The target is the HTH-type transcriptional regulator ImmR from Bacillota: MYKRIRDLREDRDLTQKNMGEILNCSQRIYSNYECGDVDIPTQILIKLAEFHNTSVDYLLDLTDDKRPYSRKRNSST

The starting nanobody, numbered sequentially along its chain, is: QLQLVESGGGLVQAGGSMRLSCAASRNVRSFRVGWHRQAPGKQRELVAKILFGNPDYADSVKGRFTISRDNTKNTVYLQMNSLKVEDTAVYYCAAYDFAELKEYWGQGTQVTVSS

Folding the sequences together gives this model.
């Protein structure tokens, strides 16, 4: 269970179906990522970090610092 | 692969209202769509953005501008009320696709607010 990833999604009032639409995957696949039934692909982690404006370390509960690291140019999303 | 076309710009008196439209060439339901503006000699700045039903606004436009979308028409709107001369700029529509990590821009529409 990736509680922090779930909490970030729920704080934005988004469903798992919404996340599948954002990431171009099915709701079931996204649910498996979020609950930890399947390892999250690196590309999905990168997209989640950008979407939530945070770090991969924060998503994986390796830090309590929510702030994103400095990124290469053009992270205005 | 995605084209954005802005319309609705023009000349308006201060205190007036104007609505901008951004027509997308395909469905952008899962994209973050927003409006940016660039005044002469200034850097481009974010004005408003929307993802699903969740809008977000720059402080300088809160309470005056409203972003909305009509997914059946693949169109995002910016309703601008209580316009000020400072709002004079070229307004650009932008859409961000998180699935591909790619940003798309329109060509812009001029908004001129006269005193």
């Amino acid at each position: 269970m990736y509680k922090r990833i779930r909490d970030l999604r729920e704080d934005r009032d988004l469903t798992q179906k919404n996340m599948g639409e954002i990431l171009n995957c099915s709701q079931r696949i996204y649910s498996n990522y979020e609950c930890g039934d399947v390892d999250i692909p690196t590309q999905i982690l990168i997209k989640l970090a950008e979407f939530h404006n945070t770090s991969v370390d924060y998503l994986l509960d390796l830090t309590d610092d929510k702030r994103p690291y400095s990124r290469k140019r053009n992270s205005s999303t | 692969q995605l084209q954005l076309v802005e319309s609705g710009g023009g000349l308006v008196q201060a205190g007036g209202s104007m609505r901008l439209s951004c027509a997308a060439s395909r469905n952008v339901r899962s994209f973050r769509v927003g409006w940016h503006r660039q005044a002469p000699g200034k850097q481009r700045e974010l004005v408003a953005k929307i993802l699903f039903g969740n809008p977000d606004y720059a402080d300088s436009v809160k309470g005056r501008f409203t972003i909305s979308r009509d997914n059946t028409k693949n169109t995002v709107y910016l309703q601008m009320n209580s316009l000020k001369v400072e709002d004079t700029a070229v307004y650009y529509c932008a859409a961000y696709d998180f699935a591909e990590l790619k940003e798309y821009w329109g060509q812009g529409t001029q908004v001129t607010v006269s005193s």

All structures and binding effects here are computed, not measured, and may be mistaken.

True or false: with Arg29 to Gly in CDR1 and Tyr96 to Phe in CDR3, the nanobody no longer binds as well as the starting design, our first reference? True, it is predicted to bind less well. Gly cannot keep Arg29's salt bridge to target Glu21, and Phe lacks the hydroxyl that hydrogen-bonds to target Glu50. Either loss could matter, and the variant has no reliable pose to inspect.

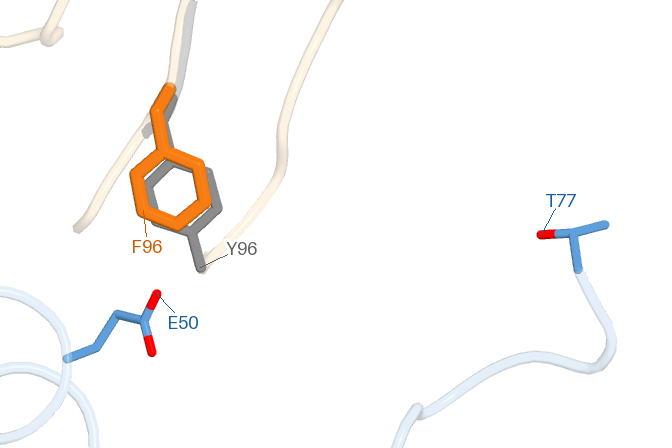
Tyr96 to Phe beside target Glu50 and Thr77, with the old side chain gray, the new one orange and target residues blue. Dashes in these pictures mark polar contacts in a single prediction; the description keeps to bonds found in a majority of the models.

Will the target be bound less tightly after Tyr96 to Arg? No, more tightly, the prediction says. The hydrogen bond to target Glu50 becomes a salt bridge, so a positive charge seems to suit this carboxylate better than a neutral hydroxyl. This design becomes the reference.

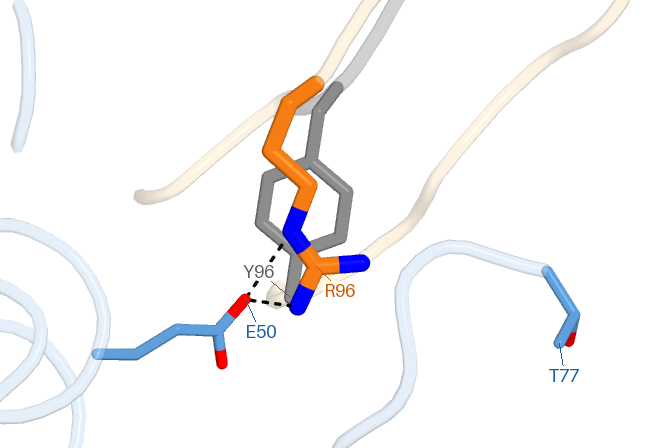
Tyr96 to Arg beside target Glu50 and Thr77.

How should the variant with Arg96 to His and Leu101 to Trp rank? Far below the reference in predicted binding. Short, mostly neutral His probably gives up the salt bridge to target Glu50, while Trp may crowd the spot where CDR3's Leu101 rests against target Lys47 and Glu50.

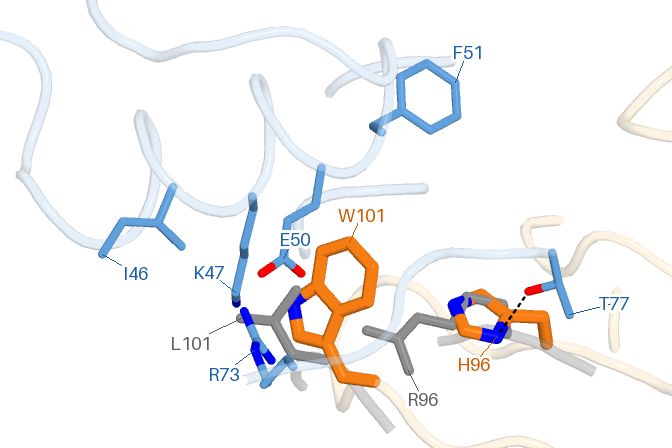
Arg96 to His and Leu101 to Trp near target Lys47, Glu50 and Phe51.

How does Phe98 to Val alter the way the nanobody recognises its target? Predicted recognition worsens sharply. This CDR3 ring lies against target Ile22, Glu50 and Phe51. No convincing pose emerges with Val, which is probably too small to span that surface.

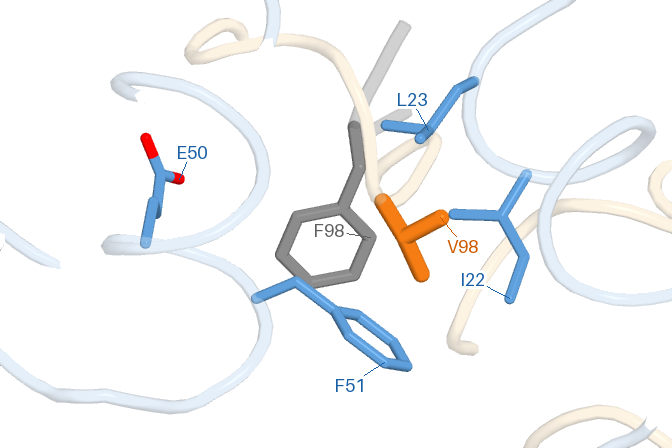
Phe98 to Val, overlaid on the earlier pose, with target Ile22, Leu23, Glu50 and Phe51.

True or false: Arg29 to Asn with Leu51 to Met weakens binding? True, and by a large predicted margin. Neutral Asn cannot form the salt bridge to target Glu21, and flexible Met may fit less snugly than CDR2's Leu51 against target Phe51. This round cannot separate the two effects.

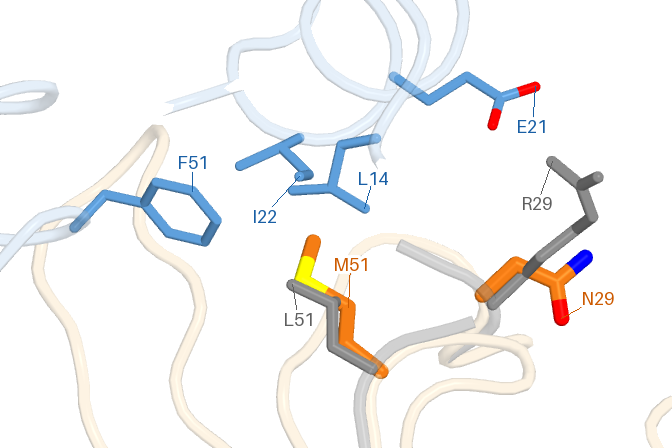
Arg29 to Asn and Leu51 to Met, overlaid on the earlier pose, near target Glu21, Ile22 and Phe51.

Will the grip loosen after Ser30 to His and Phe52 to Thr? Yes, it is predicted to loosen greatly. In the reference, CDR1's Ser30 hydrogen-bonds to the backbone of target Glu21, and CDR2's Phe52 covers target Leu14, Asn18, Glu21 and Ile22. His may be too bulky for the first job, or Thr too small for the second.

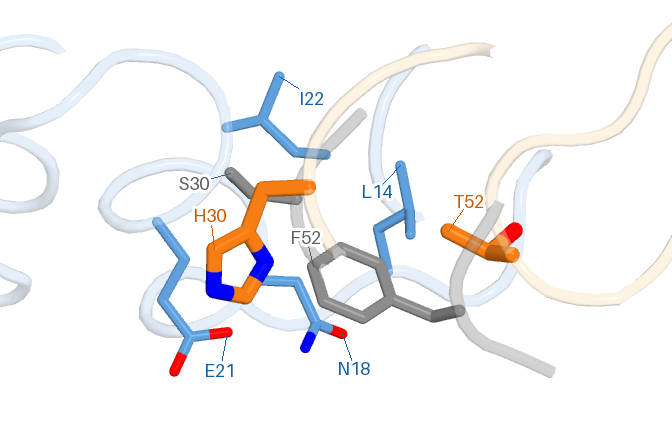
Ser30 to His and Phe52 to Thr near target Leu14, Asn18, Glu21 and Ile22.

Where does Phe98 to Leu rank? Far below the reference for predicted binding. Leu is larger than Val, yet it too leaves the nanobody without a dependable pose. The patch formed by target Ile22, Glu50 and Phe51 appears to need a broad aromatic face as well as hydrophobicity.

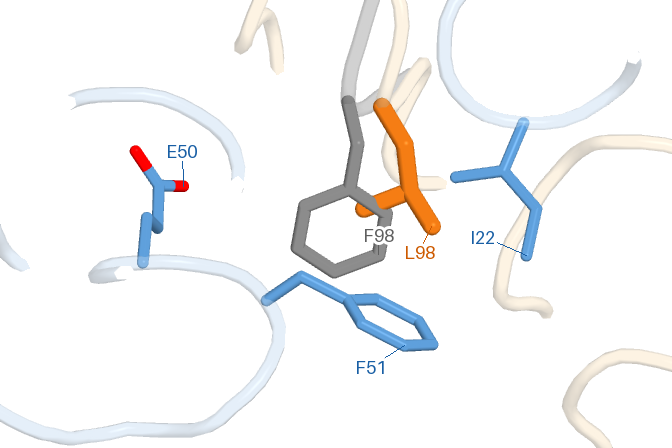
Phe98 to Leu, overlaid on the earlier pose, with target Ile22, Glu50 and Phe51.

What does Leu51 to Trp do to recognition? It becomes much worse in the prediction. Leu51 sits against target Phe51, and although pairing two aromatics sounds attractive, the large indole may simply not fit. The variant's placement is too uncertain to confirm a clash.

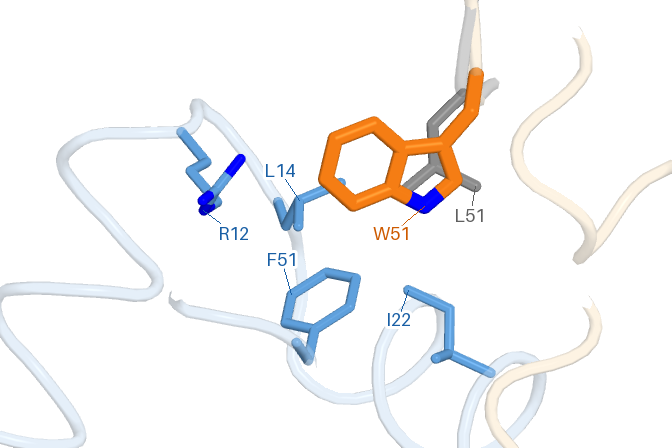
Leu51 to Trp near target Arg12, Leu14, Ile22 and Phe51.

True or false: with Arg29 to His and Leu51 to Trp, binding falls short of the reference? True, it is predicted to fall far short. His is unlikely to preserve the salt bridge to target Glu21, but Trp alone already does great harm, so we learn little about position 29.

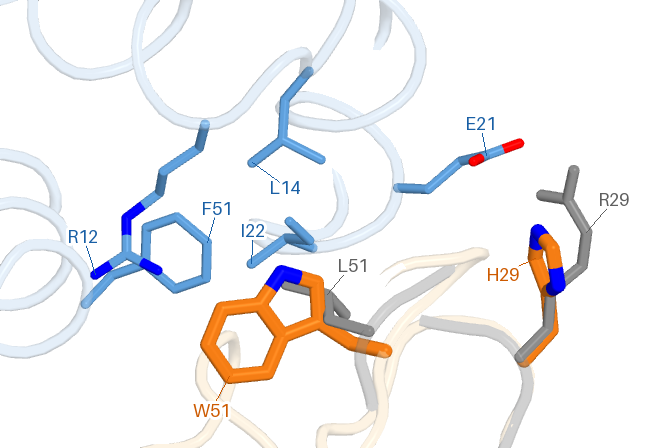
Arg29 to His and Leu51 to Trp near target Glu21, Ile22 and Phe51.

Will the target be held less tightly after Leu51 to Val and Phe52 to Leu? Yes, much less tightly, as modelled. Both swaps keep CDR2 hydrophobic but shrink it, plausibly leaving gaps where Leu51 meets target Phe51 and where Phe52 covers the surface around target Ile22.

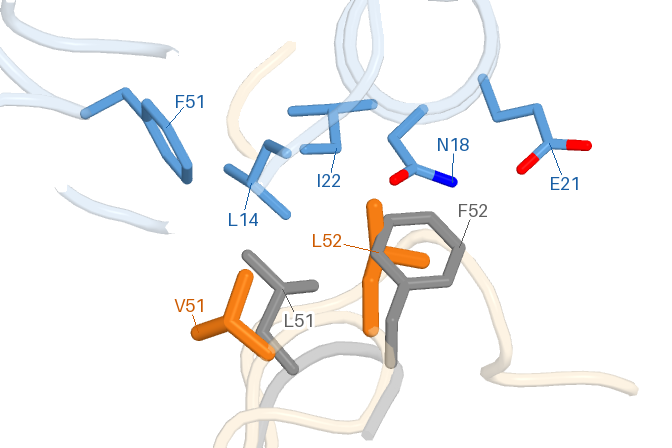
Leu51 to Val and Phe52 to Leu, overlaid on the earlier pose, near target Leu14, Ile22 and Phe51.

How does Phe52 to Arg compare with the reference? Its predicted binding ranks far lower. Arg could in principle pair with target Glu21, but no credible pose supports that. The ring it replaces also touches target Leu14 and Ile22, probably poor neighbours for a charge.

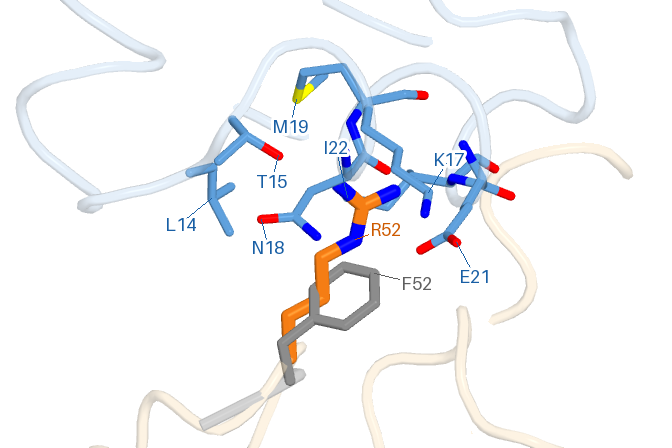
Phe52 to Arg, overlaid on the earlier pose, with target Leu14, Asn18, Glu21 and Ile22.

How does Phe52 to His affect recognition? Computed recognition drops steeply. His keeps a flat ring but is smaller and more polar, which suggests that the contact with target Leu14 and Ile22 depends on Phe's size and oiliness.

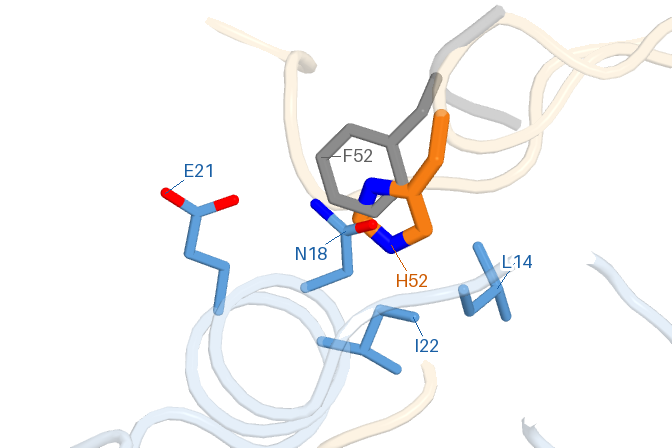
Phe52 to His, overlaid on the earlier pose, with target Leu14, Asn18, Glu21 and Ile22.

True or false: Ser30 to Asp costs the nanobody affinity? True, the predicted cost is large. Ser30 nestles against target Glu21 and hydrogen-bonds to its backbone. Asp has no hydroxyl to donate that bond, and its negative charge may repel the glutamate.

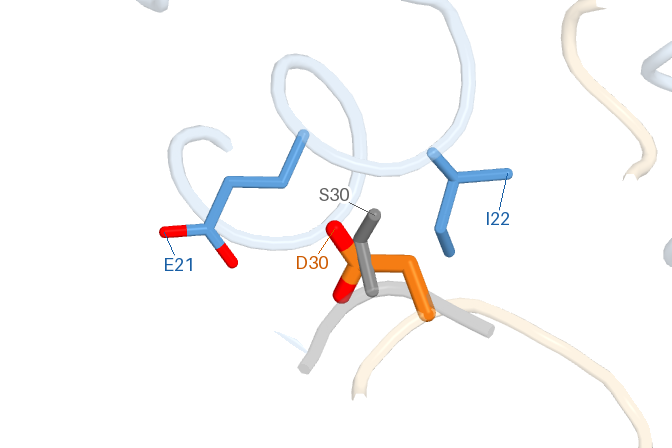
Ser30 to Asp beside target Glu21 and Ile22.

Will binding be weaker after Asn54 to Asp and Leu101 to Ile? Yes, it is expected to be weaker. Ile keeps Leu's contacts with target Lys47 and Glu50, whereas Asp, in CDR2, loses Asn's hydrogen bond to the backbone of target Arg12 and finds no lasting partner. That makes Asp the likelier cause, though neither swap is tested alone.

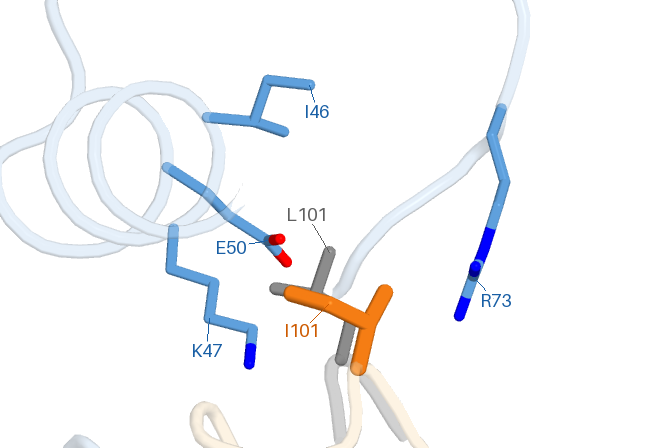
Leu101 to Ile near target Ile46, Lys47 and Glu50.

Where should the variant with Arg32 to Glu and Asp56 to Glu be placed? Far above the reference in predicted binding. Neither old residue has a stable target contact, and in the starting design CDR1's Arg32 sits near the like charge of target Arg12. Glu32 now forms a salt bridge with that arginine, while CDR2's Glu56 only grazes it.

The charge reversal is the likelier explanation, although the swaps are not separated. The gain comes even as Ser30 loses its hydrogen bond and Phe52 loses touch with target Leu14. Both swaps join Arg96 in the new reference.

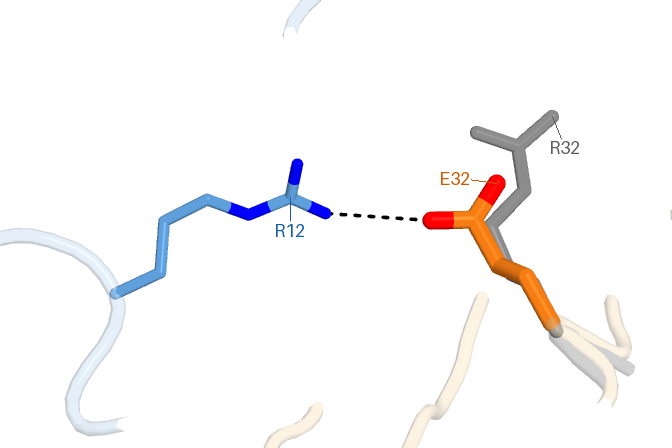
Arg32 to Glu beside target Arg12.

How do Ser30 to Val and Leu51 to Phe change recognition? It is predicted to worsen greatly. Val30 keeps contact with target Glu21 and adds target Ile22, and the new Phe touches target Ile22 and Phe51 as Leu does. Elsewhere, the nanobody's Phe52 trades target Glu21 for Leu14, and Glu32 loses its salt bridge to target Arg12. The added bulk may shift the nanobody enough to break that pairing.

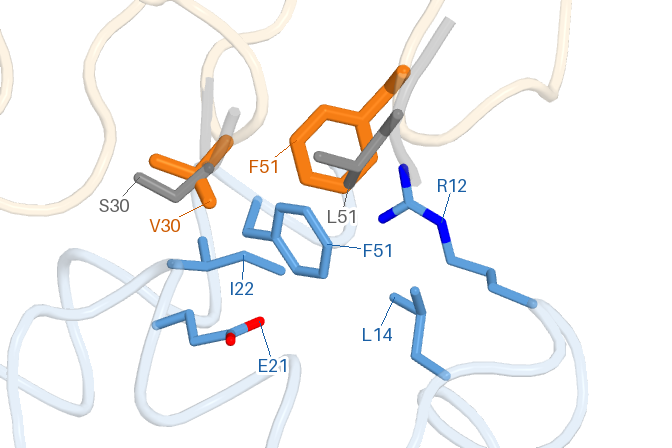
Ser30 to Val and Leu51 to Phe near target Arg12, Glu21, Ile22 and Phe51.

The best design overall carries Arg32 to Glu, Asp56 to Glu and Tyr96 to Arg. It is predicted to bind far better than the start, with moderate confidence in its modelled interface: QLQLVESGGGLVQAGGSMRLSCAASRNVRSFEVGWHRQAPGKQRELVAKILFGNPEYADSVKGRFTISRDNTKNTVYLQMNSLKVEDTAVYYCAARDFAELKEYWGQGTQVTVSS

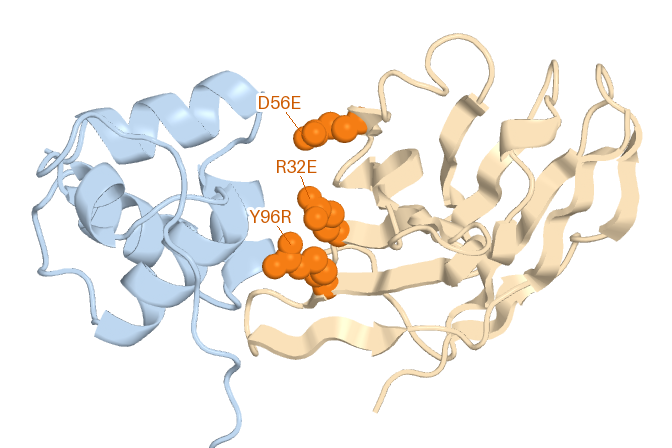
The final complex, with the target pale blue, the nanobody pale orange and the changed side chains as orange spheres.

For ImmR, the predictions favor a closely fitted hydrophobic centre with complementary charges around it. The nanobody's centre is Phe52, Phe98 and the medium-sized Leu51, which together cover target Ile22 and Phe51. Around it, Arg96 pairs with target Glu50, Glu32 with target Arg12, and Arg29 with target Glu21, though only Arg96's benefit is shown by a single swap. Small, neutral Ser30, the amide of Asn54, aliphatic Leu101 and the backbone hydrogen bonds of the untested Ala99 complete the nanobody's side.

The predictions argue against replacing either central phenylalanine with something smaller or more polar, putting a bulky ring at nanobody position 51, or placing an acid beside target Glu21. They also favor keeping a salt bridge over adding hydrophobic contact at its expense.